User: The target is a 4Fe-4S ferredoxin-type domain-containing protein from Myxococcia, and the binder is a nanobody, both numbered sequentially.

Target: MNKLARMFKLGLAYTVALFTAFASLPACDDLEAAYDCNQICNRYQECLDDDYDTSACASRCRDDAENDNFADQAEDCQACIDDRSCVDATFGCAAECAAIVP

Starting design: DVQLVESGGGLVQPGGSLRLSCAYSGSNIKLLAADWYRQAPGKERELVAGIEVYGSNKADSTNYADSVKGRFTISRDSAKNTVYLQMNSLKPEDTAVYYCNALLRVRVVIENYWGQGTQVTVSS

Computed backbone of the complex, before any changes:
């Protein structure tokens, strides 16, 4: 049984269950990419550059994440910087994040 | 031109308290990490406390030498470009010159900077 059948068995209110019947929709991938992009861009400003334009960064990142390879890079970058210090993220995640932030 | 200046040292009685400040200044400057070291006469310099910045509303990571745990607290105030060492329950053994080391991003270069030190004397 696939993802769709599992979602129908969520036991949630009626219309919500039907809404989730569209599992694997682009909206779910778009939300993950938007989250990843926002986290990466905000983290760069907070750790490295108070004047960094996070709105421009996030918009550019979300547009580029329409490409699956770029979306995977953004996911890898966000996962690398998460729960790390500014030092560890800056030096340890440079390769993963090079396509998204300077 | 980056400047790192410690202040807040002085003479205090055993059991007393002091707060050391480490102020950093420069153009487009960000703190990534800082350490407090101390050196007593005739002794090797030792790490006292460290702080690593996390950002994103996450709590910073701190660490302490066993000899000061529970008595000293490292903290920072980014709006004031200052790192603090709150020293409580001071003992004569805490007498030393205290040095701040800060890992700073200045423009695009990340380097360690040292202050000149501030004397702390704990004596009756």
């Amino acid at each position: 049984m696939n993802k769709l059948a599992r979602m129908f068995k969520l036991g949630l209110a009626y219309t919500v269950a039907l809404f989730t019947a569209f599992a694997s929709l682009p909206a779910c991938d778009d939300l993950e990419a938007a989250y990843d992009c926002n986290q990466i861009c905000n983290r760069y400003q907070e750790c490295l550059d108070d004047d960094y334009d996070t709105s421009a960064c996030a918009s550019r990142c979300r547009d580029d994440a329409e490409n699956d390879n770029f979306a995977d890079q953004a996911e890898d970058c966000q996962a690398c910087i998460d729960d790390r210090s500014c030092v560890d993220a800056t030096f340890g995640c440079a390769a993963e994040c090079a396509a998204i932030v300077p | 031109d980056v400047q790192l200046v410690e202040s807040g040292g002085g003479l205090v009685q055993p059991g007393g308290s002091l707060r050391l400040s480490c102020a950093y200044s420069g153009s487009n400057i960000k703190l990534l990490a800082a350490d407090w070291y101390r050196q007593a006469p005739g002794k090797e310099r030792e790490l006292v406390a460290g702080i690593e910045v996390y950002g994103s509303n996450k709590a910073d990571s701190t660490n302490y030498a066993d000899s000061v745990k529970g008595r000293f607290t490292i903290s920072r105030d980014s709006a004031k470009n200052t790192v603090y060492l709150q020293m409580n329950s001071l003992k004569p053994e805490d007498t030393a010159v205290y040095y701040c080391n800060a890992l700073l991003r200045v423009r695009v270069v990340i380097e360690n900077y040292w202050g000149q030190g501030t004397q702390v004397t704990v004596s009756s």

How does the nanobody sit?

Advisor: Structures and outcomes here are computed predictions, not measurements. The nanobody covers two target stretches, Arg43 to Asp50 and Asp82 to Phe91. In CDR1, Lys30 pairs with target Asp50. In CDR2, Val53 hydrogen-bonds backbone to backbone with target Cys86, and Lys58 pairs with target Asp82 and Asp83. In CDR3, Leu103, Arg105 and Ile110 rest on target Val87, Leu48 and Phe91, respectively.

User: With this as the template, are Tyr54 to His and Leu103 to Tyr predicted to strengthen binding?

Advisor: Yes, they are. His54 keeps the tyrosine's contacts and adds a hydrogen bond to the backbone of target Arg84, which may help. Tyr103 lies against target Val87, as leucine does. Both replacements enter the template.

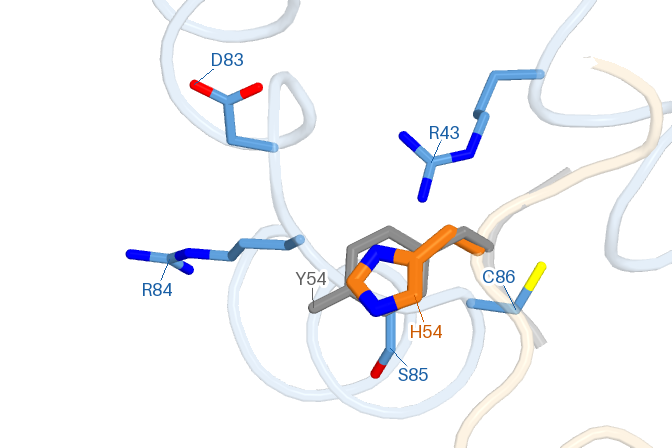
Tyr54 to His near target Arg84 and Ser85, with the old side chain gray, the new one orange and target residues blue. Dashes in these pictures mark polar contacts in a single prediction; some don't hold up in repeat predictions, and the text doesn't count them.

User: Comment on Gly55 to Trp, with Tyr103 back to Leu.

Advisor: The pair favours predicted binding. Gly55 hardly reaches the target, whereas tryptophan packs against target Gln39, Arg43, Glu46, Cys47 and Ile81 and hydrogen-bonds to the backbones of Ile81 and Arg84. Its broad ring plausibly fills vacant space between the two stretches. Leu103 still meets target Val87. Both carry forward.

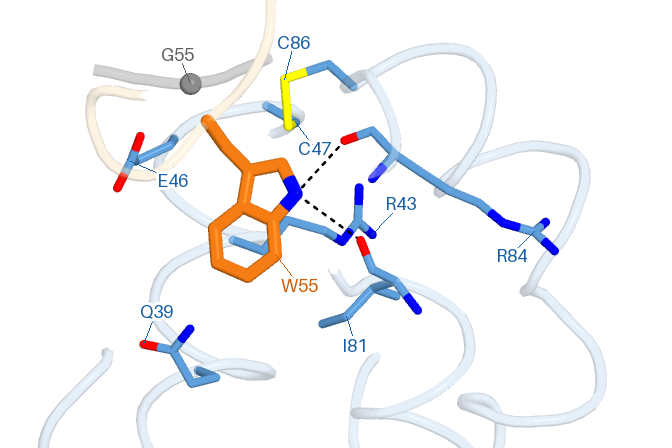
Gly55 to Trp among target Gln39, Arg43, Glu46, Cys47 and Ile81.

User: Where does Leu32 to Asp with Arg107 to Tyr land relative to the template?

Advisor: Far below it in the predictions, with no reliable placement. Leu32 skims target Cys47, Cys86 and Val87, a nonpolar patch that may resist a charge. Arg107 only brushes target Leu48, but its replacement could also matter.

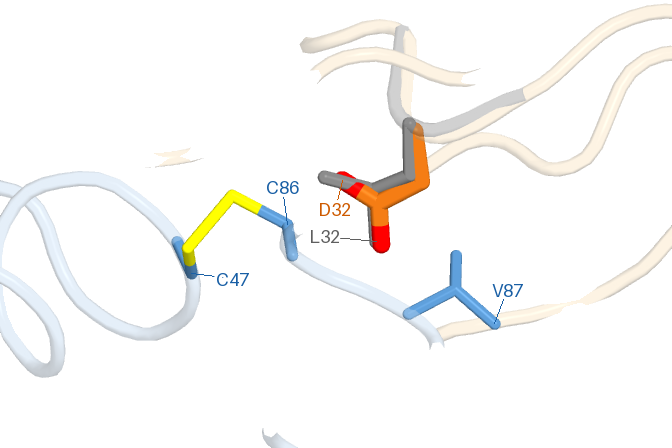
Leu32 to Asp, overlaid on the template pose near target Cys47, Cys86 and Val87.

User: Do Lys30 to Ser and Glu52 to Tyr make a stronger predicted binder?

Advisor: No, a far weaker one. Ser30 loses lysine's hydrogen bond to the backbone of target Glu46. Position 52 leaves target Ser85, its tyrosine meeting target Ala34, Asn38 and Arg62 instead. The whole nanobody sits differently, so losing these polar anchors may unsettle the original pose.

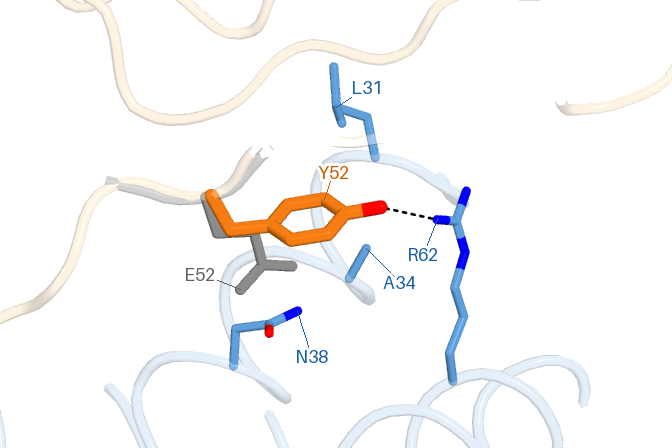
Glu52 to Tyr near target Ala34, Asn38 and Arg62, with the old binder overlaid on the new pose.

User: Comment on His54 to Tyr with Trp55 to Gln.

Advisor: This strongly disfavours predicted binding. Tyr54 adds hydrogen bonds to target Asp83, but Gln55 packs only against target Arg43. Losing the ring's broad contact probably outweighs the new bonds.

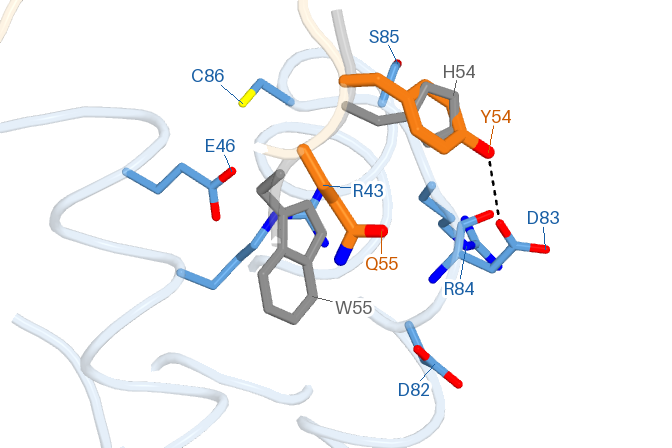
Trp55 to Gln and His54 to Tyr near target Arg43, Asp83 and Arg84.

User: Where does Val108 to Leu with Ile110 to Arg land?

Advisor: It is predicted far below the template, without a dependable pose. In the template, Val108 rests on target Asp49 and Ile110 grazes target Leu48. Arginine may suit that nonpolar neighbour poorly, though either replacement could be responsible.

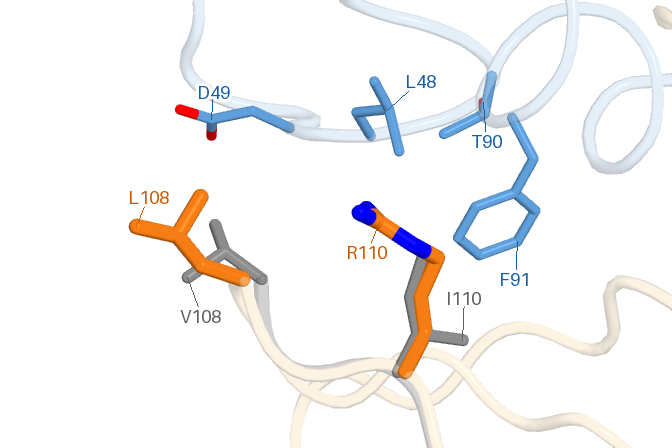
Ile110 to Arg and Val108 to Leu, overlaid on the template pose near target Leu48, Asp49 and Phe91.

User: Are Trp55 to Asn and Ser56 to Asn expected to strengthen binding?

Advisor: No, predicted binding is much weaker. Asn55 contacts only target Glu46, while Asn56 trades serine's backbone hydrogen bond with that residue for packing on target Arg43. A small amide seems unable to span both stretches as tryptophan does.

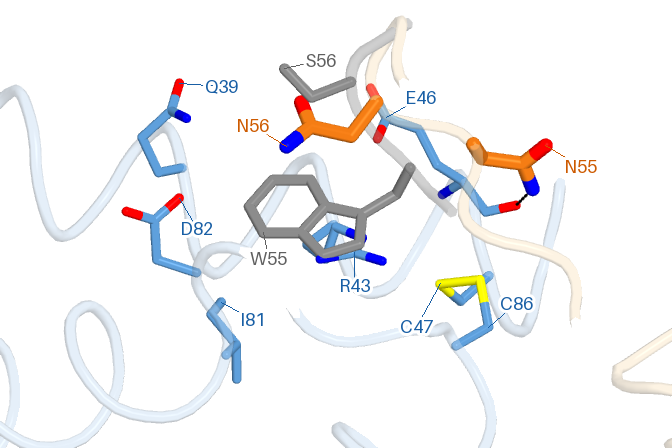
Trp55 to Asn and Ser56 to Asn near target Arg43 and Glu46.

User: Comment on Leu32 to Ile with Trp55 to Arg.

Advisor: They heavily disfavour predicted binding, and the placement is uncertain. Ile32 stays nonpolar, so suspicion falls more on Arg55, which gives up the ring and could bring positive charge near target Arg43.

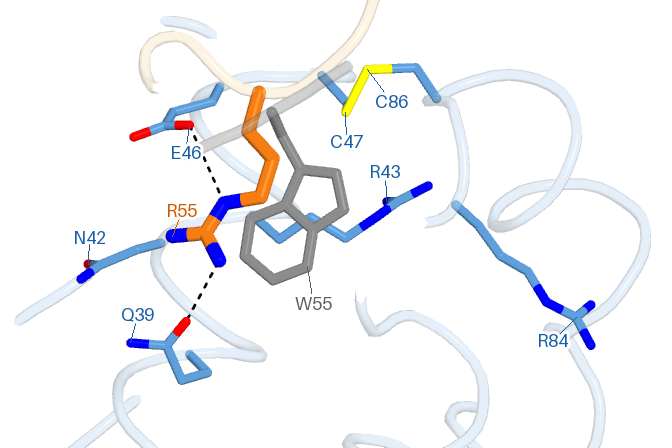
Trp55 to Arg near target Arg43, Glu46 and Cys47.

User: Where does Leu32 to Phe with Leu103 to Ile land?

Advisor: Far below the template, as modelled. Phe32 gains packing against target Leu48, Cys86, Val87 and Thr90, but Ile103 slips almost off target Val87, and the nanobody's Arg105 loses its bonds to target Cys47 and Asp50. These shifts do not clearly explain so large a drop.

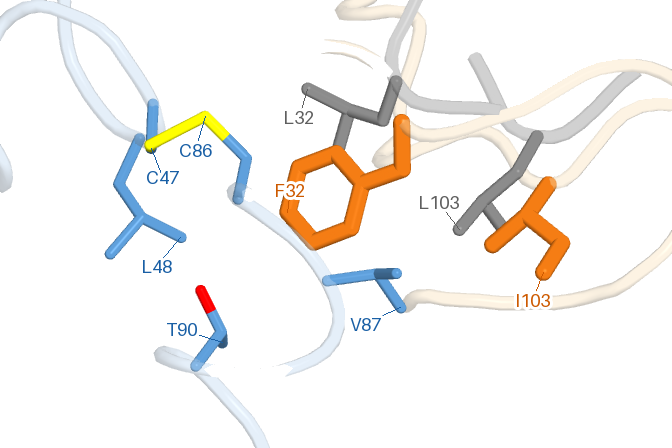
Leu32 to Phe and Leu103 to Ile near target Leu48, Cys86, Val87 and Thr90.

User: Do Leu32 to Ile and Arg105 to Lys give a stronger predicted binder?

Advisor: No, it is expected to bind about as well. Ile32 packs against target Leu48, Cys86 and Val87. Lys105 lacks arginine's salt bridge with target Asp50, and its hydrogen bond moves from the backbone of target Cys47 to that of Leu48. Gains and losses may cancel.

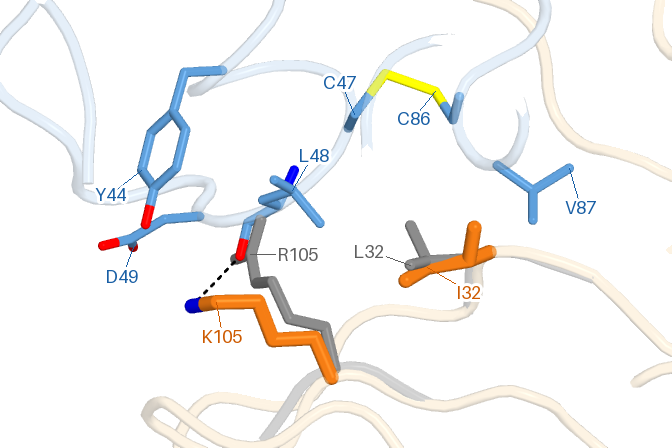
Arg105 to Lys and Leu32 to Ile near target Cys47, Leu48 and Val87, with the old binder overlaid on the new pose.

User: Comment on Arg107 to Lys with Val108 to Thr.

Advisor: They neither favour nor disfavour predicted binding. Lys107 keeps the charge and stays peripheral, and Thr108, shaped like valine, still rests on target Asp49.

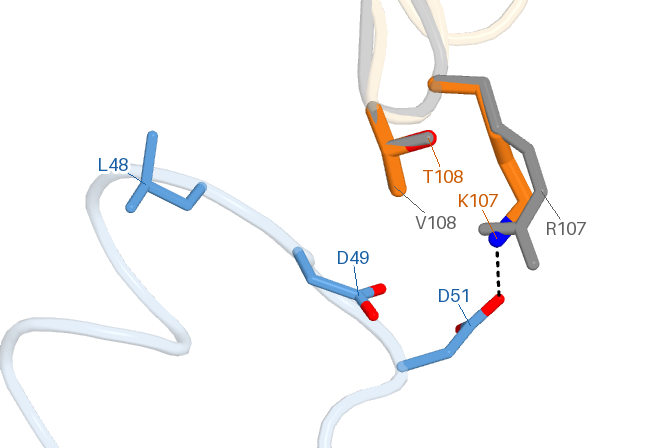
Val108 to Thr and Arg107 to Lys near target Leu48, Asp49 and Asp51.

User: Where does Trp55 to Gly with Lys58 to Arg land?

Advisor: Below the template in the predictions. Glycine surrenders the ring's packing. Arg58 swaps salt bridges with target Asp82 and Asp83 for one with Glu46, and approaches the like charge of target Arg43. Both replacements may carry a cost.

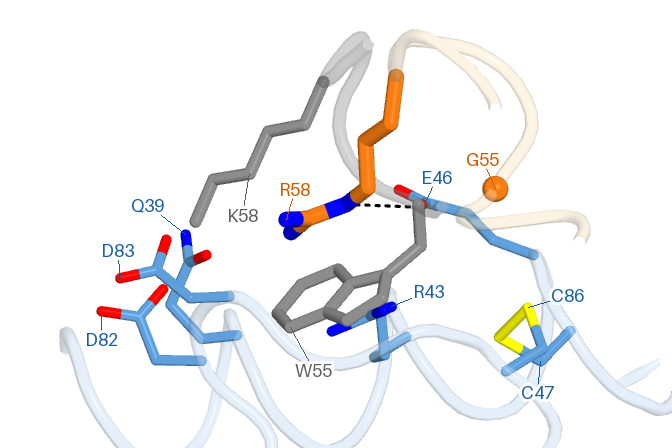
Trp55 to Gly and Lys58 to Arg near target Arg43, Glu46, Asp82 and Asp83.

User: Are Leu32 to Phe and Arg105 to Trp predicted to strengthen binding?

Advisor: No, it stays about level. Phe32 spreads over the target's nonpolar patch as far as Phe91, while Trp105 keeps packing on target Leu48 but loses arginine's polar bonds. Phenylalanine at 32 can therefore be tolerated, depending on the accompanying replacement.

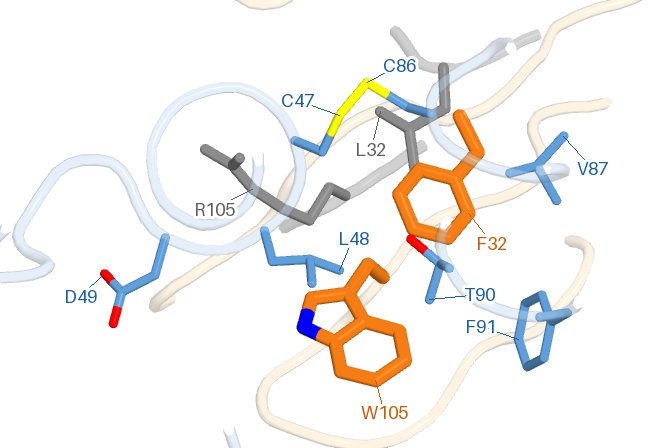
Leu32 to Phe and Arg105 to Trp near target Leu48, Val87 and Phe91.

User: Comment on Trp55 to Asn with Arg105 to Val.

Advisor: They disfavour predicted binding. Asn55 again reaches only target Glu46, and Val105 keeps only the packing on target Leu48. Since designs without Arg105 can hold level, the missing tryptophan is the likelier cause.

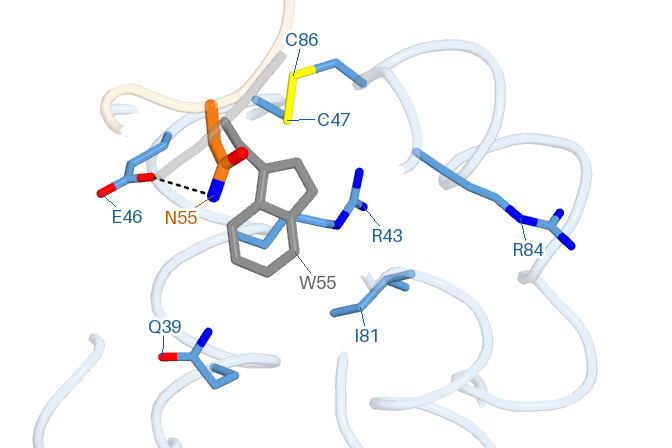
Trp55 to Asn near target Arg43, Glu46 and Cys47.

User: Where does Val53 to Ile with Leu103 to Ile land?

Advisor: On par with the template, as computed. Position 53 bonds to target Cys86 through its backbone, which isoleucine preserves. Ile103 keeps the packing on target Val87 here, so it alone is unlikely to explain the earlier drop alongside Phe32.

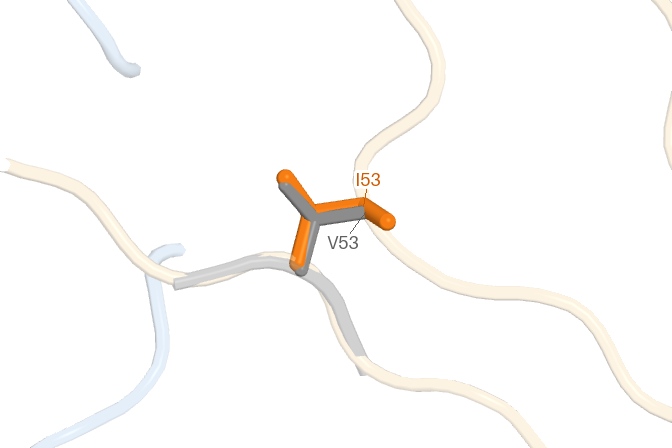
Val53 to Ile, with no target residue close enough to be drawn.

User: Do His54 to Pro and Trp55 to Gly make a stronger predicted binder?

Advisor: No, a much weaker one, with no trustworthy pose. The ring at 55 is gone, and proline may distort the loop where His54 lies against target Arg84 and Ser85.

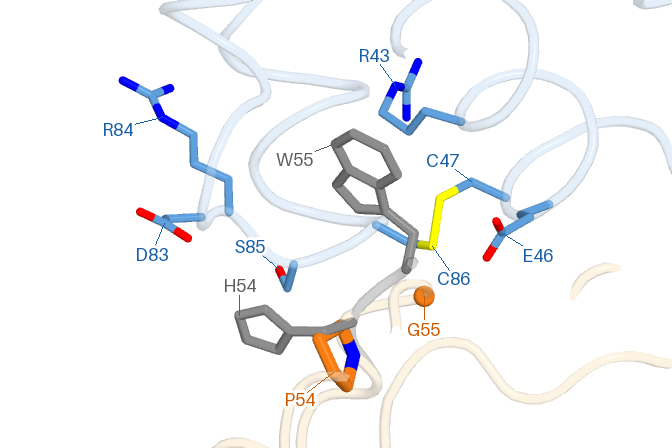
Trp55 to Gly and His54 to Pro, overlaid on the template pose near target Arg43, Arg84 and Ser85.

User: Comment on Ser56 to Gly with Arg105 to His.

Advisor: The pair favours predicted binding. Gly56 keeps the backbone hydrogen bond to target Glu46. His105 gives up the salt bridge with target Asp50 but packs on target Leu48 and bonds to its backbone, while the nanobody's Lys30 settles against target Cys47, Leu48 and Asp50. Similar contacts appear with Lys105 without a gain, so the cause is unclear. Both replacements enter the template.

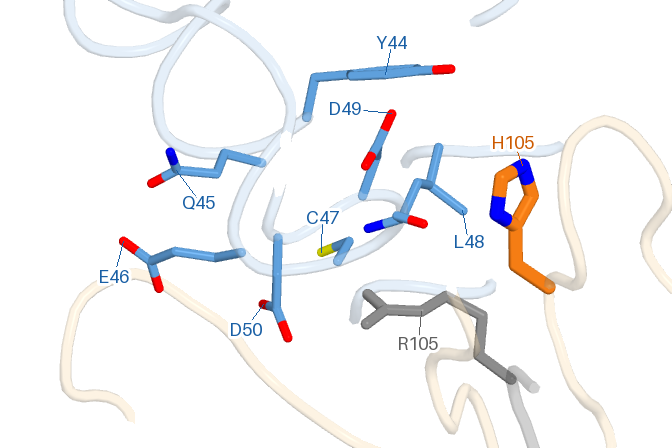
Arg105 to His near target Cys47, Leu48 and Asp50.

User: Where does Leu32 to Pro with Glu52 to Leu land?

Advisor: Far below the template in the predictions, without a reliable pose. Proline may bend CDR1 where Leu32 now packs against target Cys47 and Leu48, and the side chain of Leu52 cannot make glutamate's hydrogen bond to target Ser85.

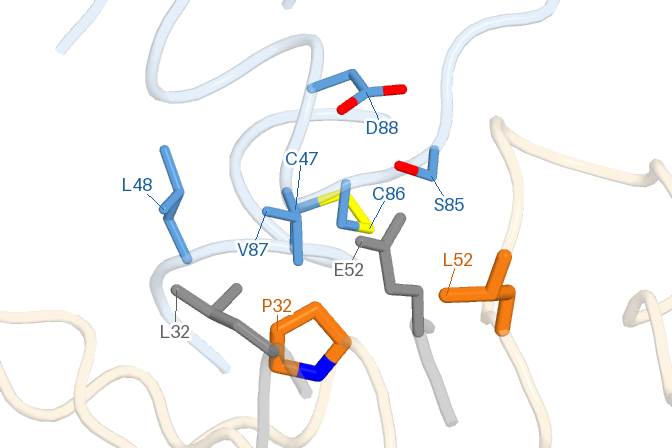
Leu32 to Pro and Glu52 to Leu near target Cys47, Leu48 and Ser85.

User: Which design is best overall?

Advisor: The one carrying His54, Trp55, Gly56 and His105. It is predicted to bind far better than the start, with a confidently modelled interface.

Final design: DVQLVESGGGLVQPGGSLRLSCAYSGSNIKLLAADWYRQAPGKERELVAGIEVHWGNKADSTNYADSVKGRFTISRDSAKNTVYLQMNSLKPEDTAVYYCNALLHVRVVIENYWGQGTQVTVSS

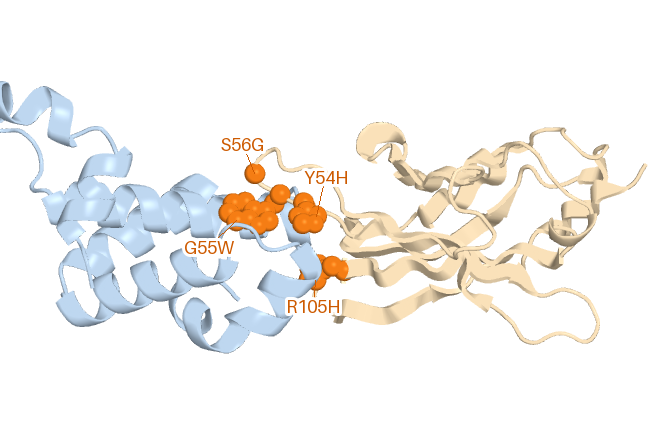
The final complex, with the target pale blue, the binder pale orange and side chains differing from the start as orange spheres.

User: What does this target want from a binder?

Advisor: The predictions most clearly favour tryptophan at binder position 55, packed among target Arg43, Glu46, Cys47, Ile81 and Cys86. Every design that removes it falls back, though always with a second replacement. Around it, they favour His54 against target Ser85 and backbone hydrogen bonds from positions 53 and 56 to target Cys86 and Glu46.

The best design also holds Lys30 and Lys58 against target Asp50 and Asp83, Glu52 bonded to target Ser85, and nonpolar side chains at 32 and 110 on target Leu48 and Phe91. Position 105 accepts several side chains against target Leu48, with histidine favoured alongside Gly56.

On the evidence of paired replacements, the predictions argue against charge at 32 or 110, proline at 32 or 54, and leucine or tyrosine in place of Glu52.